Fitting a nanobody to a bacterial SCP2 domain

A methionine on a surface helix is the landmark of this site, with more hydrophobic side chains nearby and a strand and acidic loops to one side. It belongs to an SCP2 sterol-binding domain-containing protein from Amphritea sp., our target.

Target sequence: MSDTQAMFEEMVGRFSSSAANGLDAVFQYKLDEGDAYFAAISEGDCTLGKGEHDDPSVVLLMDNQTFSEVLSGEANGMQAFMSGKIRAEGDIMLATRLETLFPVG

Starting nanobody: EVQLVESGGGLVQAGGSLRLSCAASGSNFSTNLNRWYRQAPGKQRELVASIINGGVTYYVDSVKGRFTISRDNAENTLYLQMNSLKPEDTAVYYCWDQKGFWSAVDYWGQGTQVTVSS

Backbone model:
Amino acid sequence: MSDTQAMFEEMVGRFSSSAANGLDAVFQYKLDEGDAYFAAISEGDCTLGKGEHDDPSVVLLMDNQTFSEVLSGEANGMQAFMSGKIRAEGDIMLATRLETLFPVG
Amino acid sequence: EVQLVESGGGLVQAGGSLRLSCAASGSNFSTNLNRWYRQAPGKQRELVASIINGGVTYYVDSVKGRFTISRDNAENTLYLQMNSLKPEDTAVYYCWDQKGFWSAVDYWGQGTQVTVSS
Repeated sequence: MSDTQAMFEEMVGRFSSSAANGLDAVFQYKLDEGDAYFAAISEGDCTLGKGEHDDPSVVLLMDNQTFSEVLSGEANGMQAFMSGKIRAEGDIMLATRLETLFPVG
Repeated sequence: EVQLVESGGGLVQAGGSLRLSCAASGSNFSTNLNRWYRQAPGKQRELVASIINGGVTYYVDSVKGRFTISRDNAENTLYLQMNSLKPEDTAVYYCWDQKGFWSAVDYWGQGTQVTVSS
């Protein structure tokens, strides 16, 4: 298991089904280095997948350091998005939900 | 083709106020995400404020409480209200728009000079 895969598994393990409240969405992550991953949310569950999903709801682009810092809580995820350290394409309003769907901690 | 044009810059005394405007021509602003950036002489361009559809805003610490970003969709205009200006706020201010759904493209204005004298 790569360090990157372990980080995505940790993120998905934090998933809050109550925060999802009926959301059906696919969050596609693309880091500067390494494989892409996606989190698919459906029916109150979140499933991690490796690679690129065929029909993502939003694509999140960031460097590996930003992902690591947001996951650890060293950086605030919403601030990273609003400041451009995390770039969102597609349904970018979904990016504002990340900290409630995958809370630190 | 989107063109962004800033206005409202100028010379102002410390403690004063200015309101910057950014109008889009050729197309409407993206409905999603808009920002103001600034670049002081000899420095890198830095974020000042962001606004996303629904009215969620973000400000860098140095301007928080003094600057307000807003958008008027009916007039297709992005604003930056700058109060309690300091000499450190002297810079060229740029508006920014991310247009497109997938393969999104960044558009920049030409900039408007703000000079705050002590």

Every structure and binding change here comes from computation, not from a lab experiment. Numbering runs sequentially along each chain, without an antibody scheme.

That methionine is target M82. At the start, nanobody R35 and S50 hydrogen bond to its backbone, I52 and Y58 lie against it, and the CDR3 loop reaches target residues 87 to 91. Mutations are always in the nanobody, and each variant is compared with the reference, the best design so far.

Problem: L33 in CDR1 grazes target I92, and N53 in CDR2 grazes target M93. Do L33V and N53M make the binder stickier?

Solution: No, it is predicted to be far less sticky, with no reliable binding pose. Both old contacts are light and do not explain the drop. The starting design remains the reference.

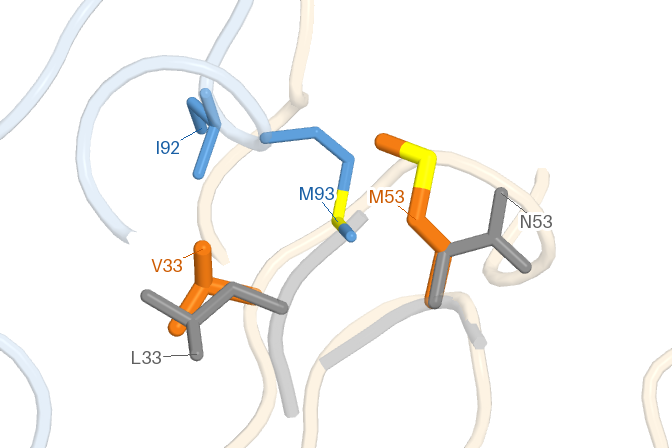
L33V and N53M near target I92 and M93, with old side chains gray, new ones orange and target residues blue. Throughout, dashed lines are the polar contacts of just the one model drawn; the description keeps to bonds found in a majority of the models.

Problem: In CDR2, I52 nestles among target F81, M82, I92 and M93, while N53 brushes target M93 and T57 brushes target M82. True or false: a variant with I52Y, N53L and T57I would outperform the reference.

Solution: False, it is predicted to underperform badly, and its placement is uncertain. Tyrosine may be too bulky for the hydrophobic patch that isoleucine fits.

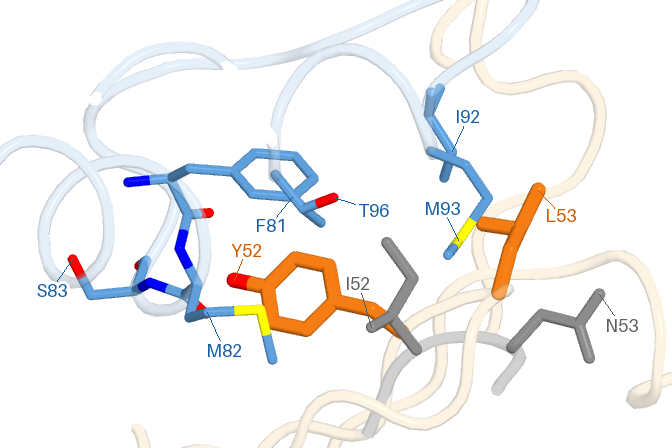
I52Y and N53L, overlaid on the earlier pose, near target F81, M82, I92 and M93.

Problem: In CDR3, K99 has no lasting target contact, while F101 rests on target G90 and D91 and makes a backbone hydrogen bond with that glycine. How do K99E and F101T affect the favorability of binding?

Solution: It goes up in the prediction, and this variant becomes the reference. E99 has no lasting contact either, and T101 only skims target G90. The contacts do not explain the gain, but the aromatic ring appears dispensable.

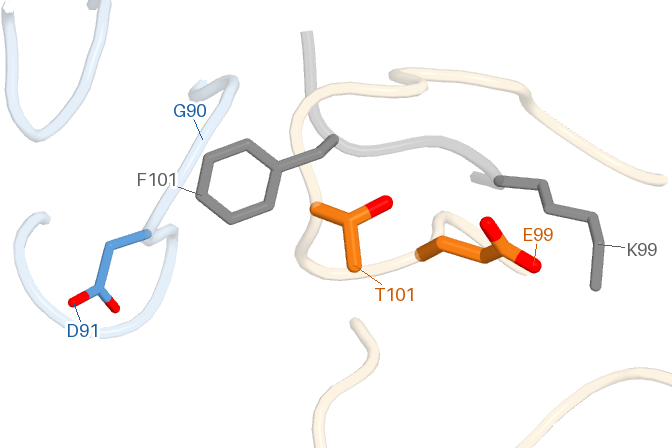
F101T and K99E near target G90 and D91.

Problem: In CDR3, G100 lightly touches target G90 and I92, and W102 spreads over target P56 to V59, E89 and G90. Should I expect G100S and W102K to boost binding?

Solution: Yes, a boost is predicted, and both mutations carry forward. S100 hydrogen bonds to the backbone of target G90 and I92 and leans on the latter, while K102 forms a salt bridge with target D55. Polar partners probably suit these acidic loops and their exposed backbone, though either mutation could account for the gain.

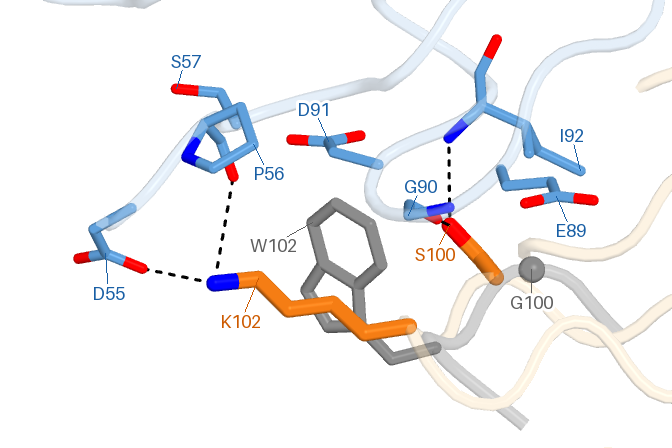
W102K and G100S near target D55, G90 and I92.

Problem: N53 brushes target M93, V56 in CDR2 lies against target M78 and M82, and D106 in CDR3 forms a salt bridge with target R87. Do N53G, V56Y and D106E make the binder stickier?

Solution: Yes, it is modelled as stickier and becomes the reference. Y56 keeps both methionines and also reaches target T96, while G53 still brushes target M93. The salt bridge goes, as do L33's contact with target F81 and a backbone hydrogen bond from nanobody A104 to target R87. The larger ring may outweigh those losses, but it is not tested alone.

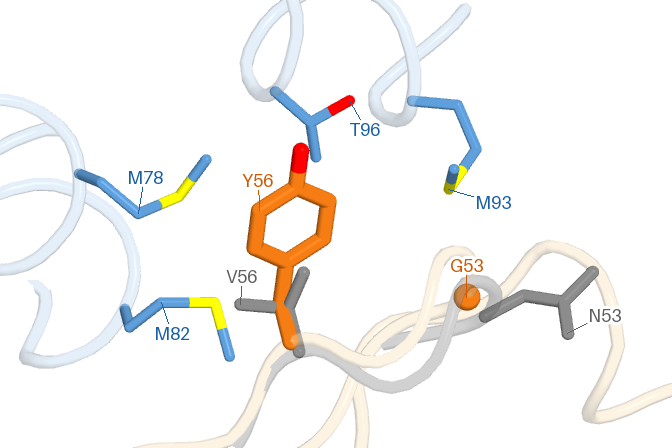
V56Y and N53G near target M78, M82, M93 and T96.

Problem: S100 hydrogen bonds to the backbone of target G90 and I92, and T101 now has a backbone hydrogen bond with target G90. True or false: a variant with S100N and T101Q would outperform the reference.

Solution: False, it is expected to underperform. Q101 keeps its backbone bond, and L33 regains target F81. N100 contacts target D91 and stays bonded to target I92 but loses the bond to target G90, suggesting that serine fits this loop better.

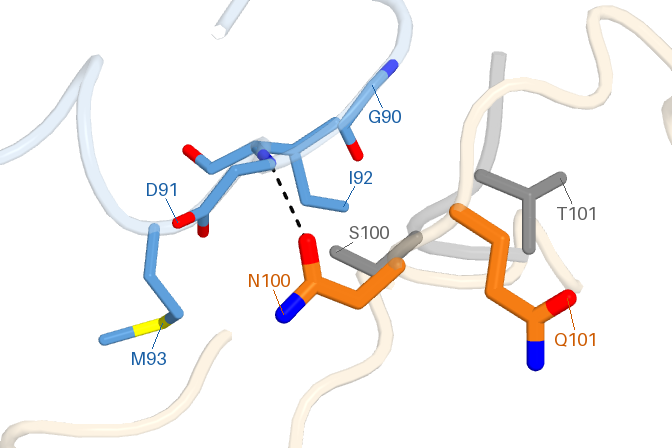
S100N and T101Q near target G90, D91 and I92.

Problem: L33 now rests against target M82, G53 skims target M93, and Y56 covers target M78, M82 and T96. How do L33H, G53R and Y56T affect the favorability of binding?

Solution: The computed favorability falls sharply, and no trustworthy pose emerges. The mutations put polar groups beside methionines and remove the tyrosine ring, probably a poor match for this greasy surface.

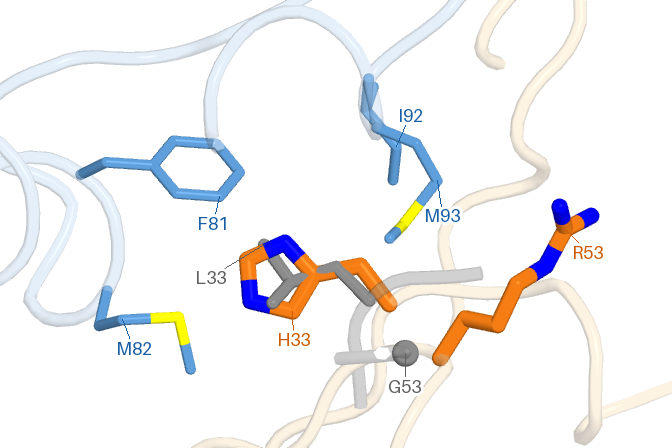
L33H and G53R near target F81, M82, I92 and M93.

Problem: R35 in CDR1 now only grazes target F81 to G84, and T57 brushes target M82. Should I expect R35L and T57Y to boost binding?

Solution: No, a steep decline is predicted. L35 has no lasting contact, and Y57 just skims target Q79 and M82. Nanobody S50 and Y58 also lose their packing against target M82 and Q79, respectively, so the mutations may shift how CDR2 sits on the helix.

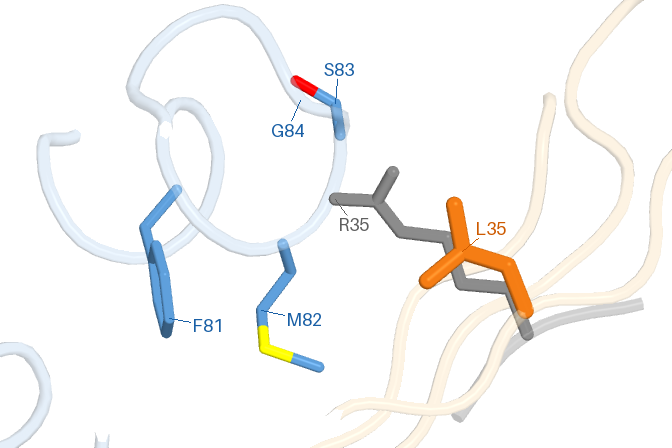
R35L near target F81, M82, S83 and G84.

Problem: I52 contacts target F81, M82, I92, M93 and now T96. Y56 covers target M78, M82 and T96, and K102 pairs with target D55. Do I52D, Y56A and K102Q make the binder stickier?

Solution: No, it is predicted to be much less sticky, with no dependable pose. Burying a charge among hydrophobic residues is likely costly, as is giving up both the ring and the lysine's charge.

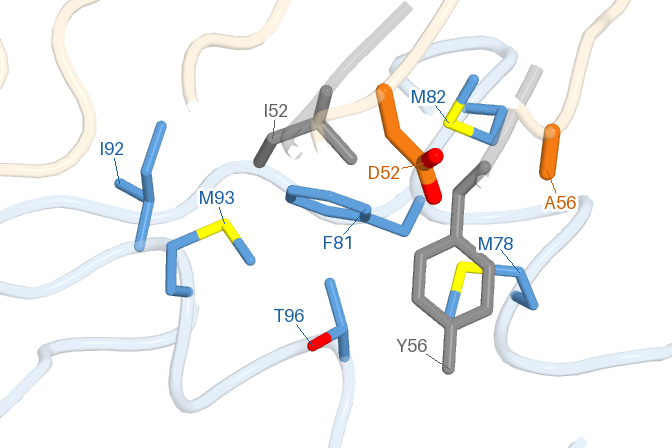
I52D and Y56A near target M78, F81, M82, I92 and M93.

Problem: L33, I52 and Y56 all meet target M82, with I52 also in the patch around target F81 and I92. True or false: a variant with L33V, I52Y and Y56W would outperform the reference.

Solution: False, it falls far behind in the prediction, and its pose is unresolved. The new side chains are largely hydrophobic, so shape is a plausible cause. L33V and I52Y each appear in an earlier large loss, which leaves W56 hard to judge.

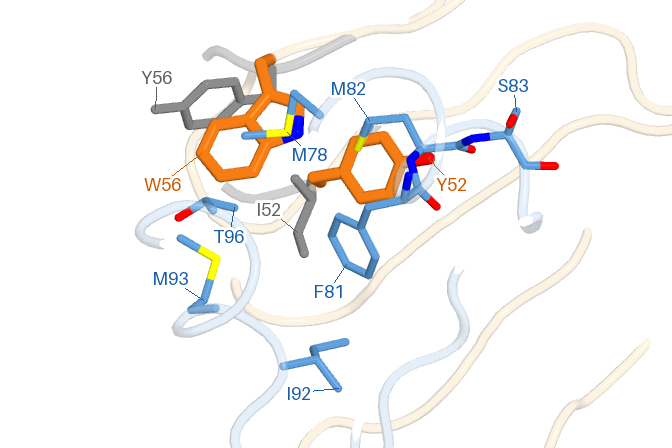
I52Y and Y56W, overlaid on the earlier pose, near target M78, F81, M82 and I92.

Problem: L33 leans on target M82, which I51 in CDR2 only brushes. How do L33D and I51Y affect the favorability of binding?

Solution: It is predicted to drop a long way, with no convincing placement. Aspartate is a poor neighbor for methionine, and since position 51 usually faces a nanobody's core, tyrosine there may distort CDR2.

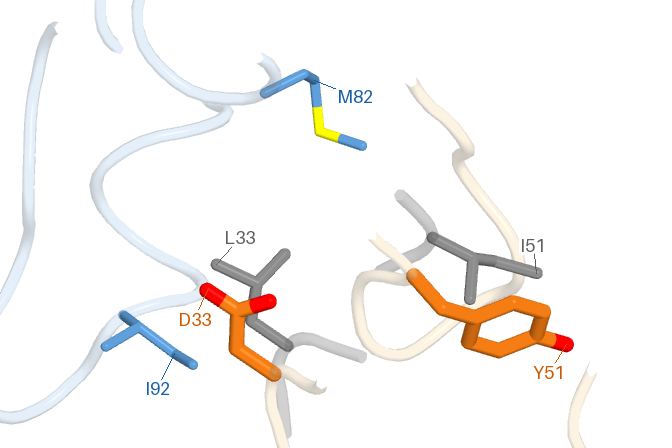
L33D and I51Y near target M82 and I92.

Problem: L33 sits against target M82, and R35 skims target F81 to G84. Should I expect L33N and R35P to boost binding?

Solution: No, expect a large decline, with no reliable modelled pose. Asparagine offers little hydrophobic surface, and proline, lacking a backbone NH, may disrupt the nanobody's own strand.

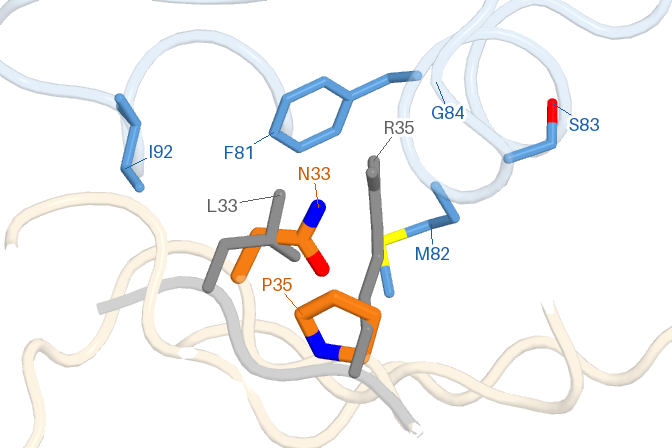
L33N and R35P, overlaid on the earlier pose, near target F81, M82, S83 and G84.

Problem: G54 in CDR2 grazes target M93, and A104 in CDR3 rests on target E89. Do G54L and A104N make the binder stickier?

Solution: No, the prediction is far less sticky. L54 finds no lasting contact, while N104 keeps target E89 and bonds to the backbone of target G90. However, nanobody Q98 and S100 lose their hydrogen bonds to target A88 and G90, respectively, and Y58 leaves target Q79. The new bond may come at the expense of better ones.

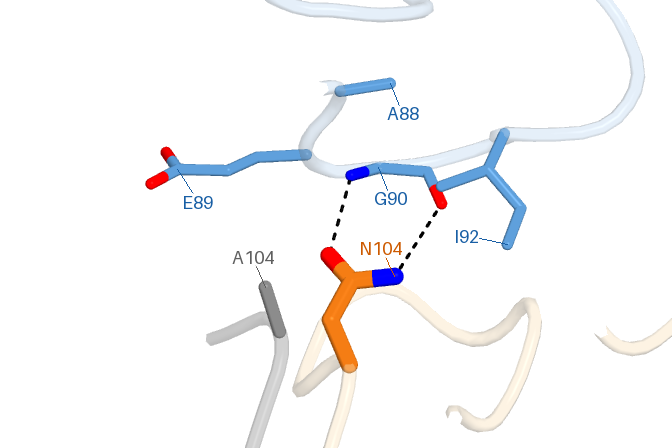
A104N near target A88, E89, G90 and I92.

Problem: R35 lightly touches target F81 to G84, and Y56 lies across target M78, M82 and T96. True or false: a variant with R35W and Y56I would outperform the reference.

Solution: False, it is predicted to trail by a wide margin. W35 settles against target S83 and G84, I56 keeps the tyrosine's partners, and L33 gains target F81. Yet S50 and Y58 lose the same packing as in the R35L variant, hinting that arginine helps position CDR2.

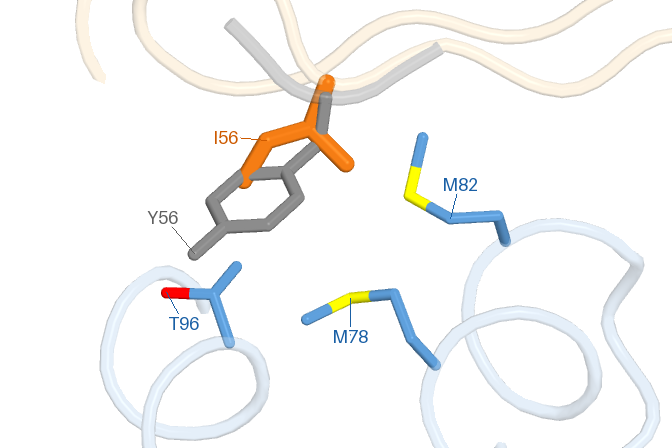
Y56I near target M78, M82 and T96.

Problem: I52 fills the space among target F81, M82, I92, M93 and T96, and A104 meets target E89. How do I52A and A104I affect the favorability of binding?

Solution: It goes down steeply in the model. I104 adds contact with target R87, but A52 retains only target M82. Alanine probably leaves the hydrophobic patch underfilled.

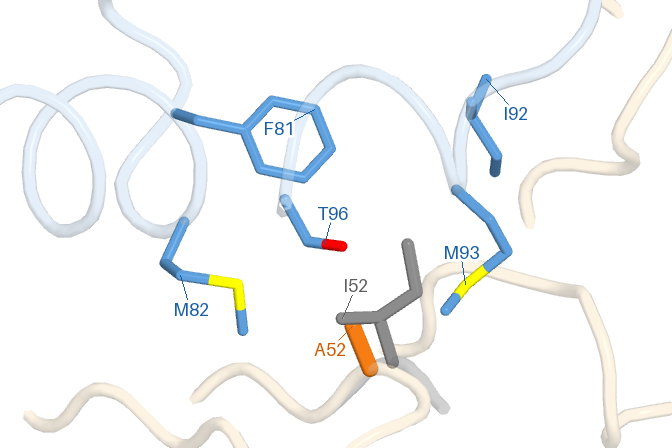
I52A near target F81, M82, I92, M93 and T96.

Problem: Y56 covers target M78, M82 and T96, S100 bonds to the backbone of target G90 and I92, and K102 pairs with target D55. Should I expect Y56S, S100Y and K102A to boost binding?

Solution: No, a major decline is predicted. S56 merely brushes the methionines, and A102 only skims target G90. Y100 lies along target G90 and D91 and hydrogen bonds to the aspartate, which apparently cannot make up for the lost packing, backbone bonds and salt bridge.

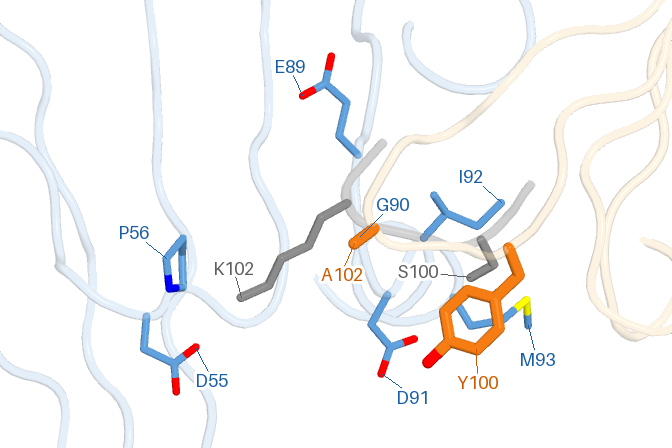
S100Y and K102A near target D55, G90, D91 and I92.

Problem: I52 and Y56 together cover the target patch from M78 to T96, and S100 holds the backbone of target G90 and I92. Do I52L, Y56I and S100N make the binder stickier?

Solution: No, it is predicted to be less sticky, though the loss is not a large one. L52 misses target T96, I56 misses target M78, and N100 again lacks the bond to target G90. These similar side chains seem to preserve most of the fit.

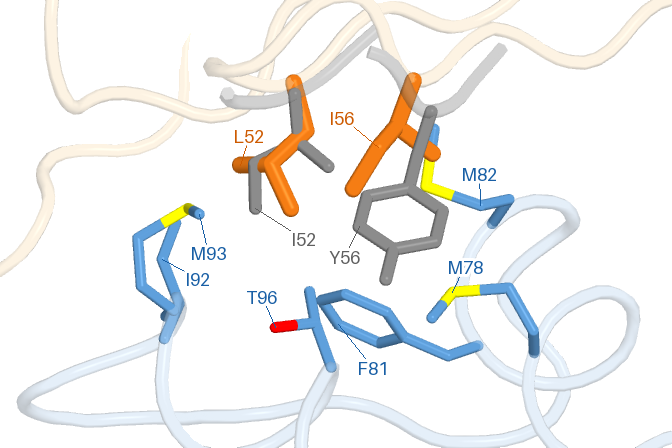
I52L and Y56I near target M78, F81, M82, I92, M93 and T96.

The best design carries N53G, V56Y, K99E, G100S, F101T, W102K and D106E. It is predicted to bind far better than the start, with a confidently modelled interface.

Final nanobody: EVQLVESGGGLVQAGGSLRLSCAASGSNFSTNLNRWYRQAPGKQRELVASIIGGGYTYYVDSVKGRFTISRDNAENTLYLQMNSLKPEDTAVYYCWDQESTKSAVEYWGQGTQVTVSS

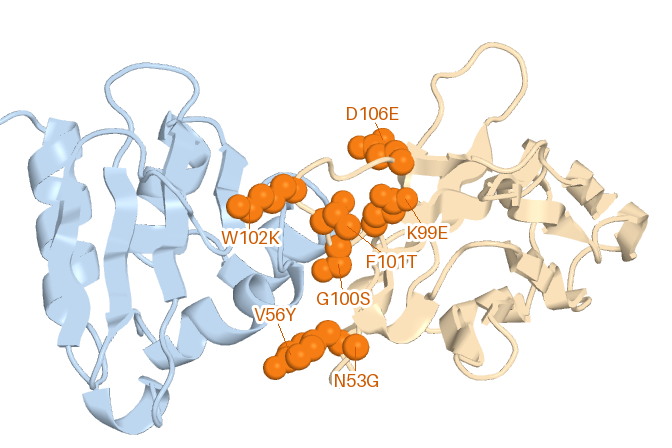
The final complex, with the target pale blue, the nanobody pale orange and the mutated side chains as orange spheres.

So what does this target want? Every variant combines mutations, so preferences at single positions are inferences. Around target M82, the predictions favor well-fitted hydrophobic side chains: leucine at nanobody position 33, isoleucine at 52 and tyrosine at 56. Nanobody L47 and Y58 add packing along the same helix, and S50 bonds to its backbone.

Along the target's strand and loops, the predictions favor polar partners: Q98 for the backbone of target A88, a small serine at 100 for that of target G90 and I92, and lysine at 102 for target D55. Nanobody T101 contributes through its backbone, and a compact A104 sits against target E89.

The predictions argue against polar or charged residues at nanobody position 33, a tiny, aromatic or charged residue at 52, and small side chains at 56. They also favor keeping R35 and the glycines at 53 and 54, however light their contacts look.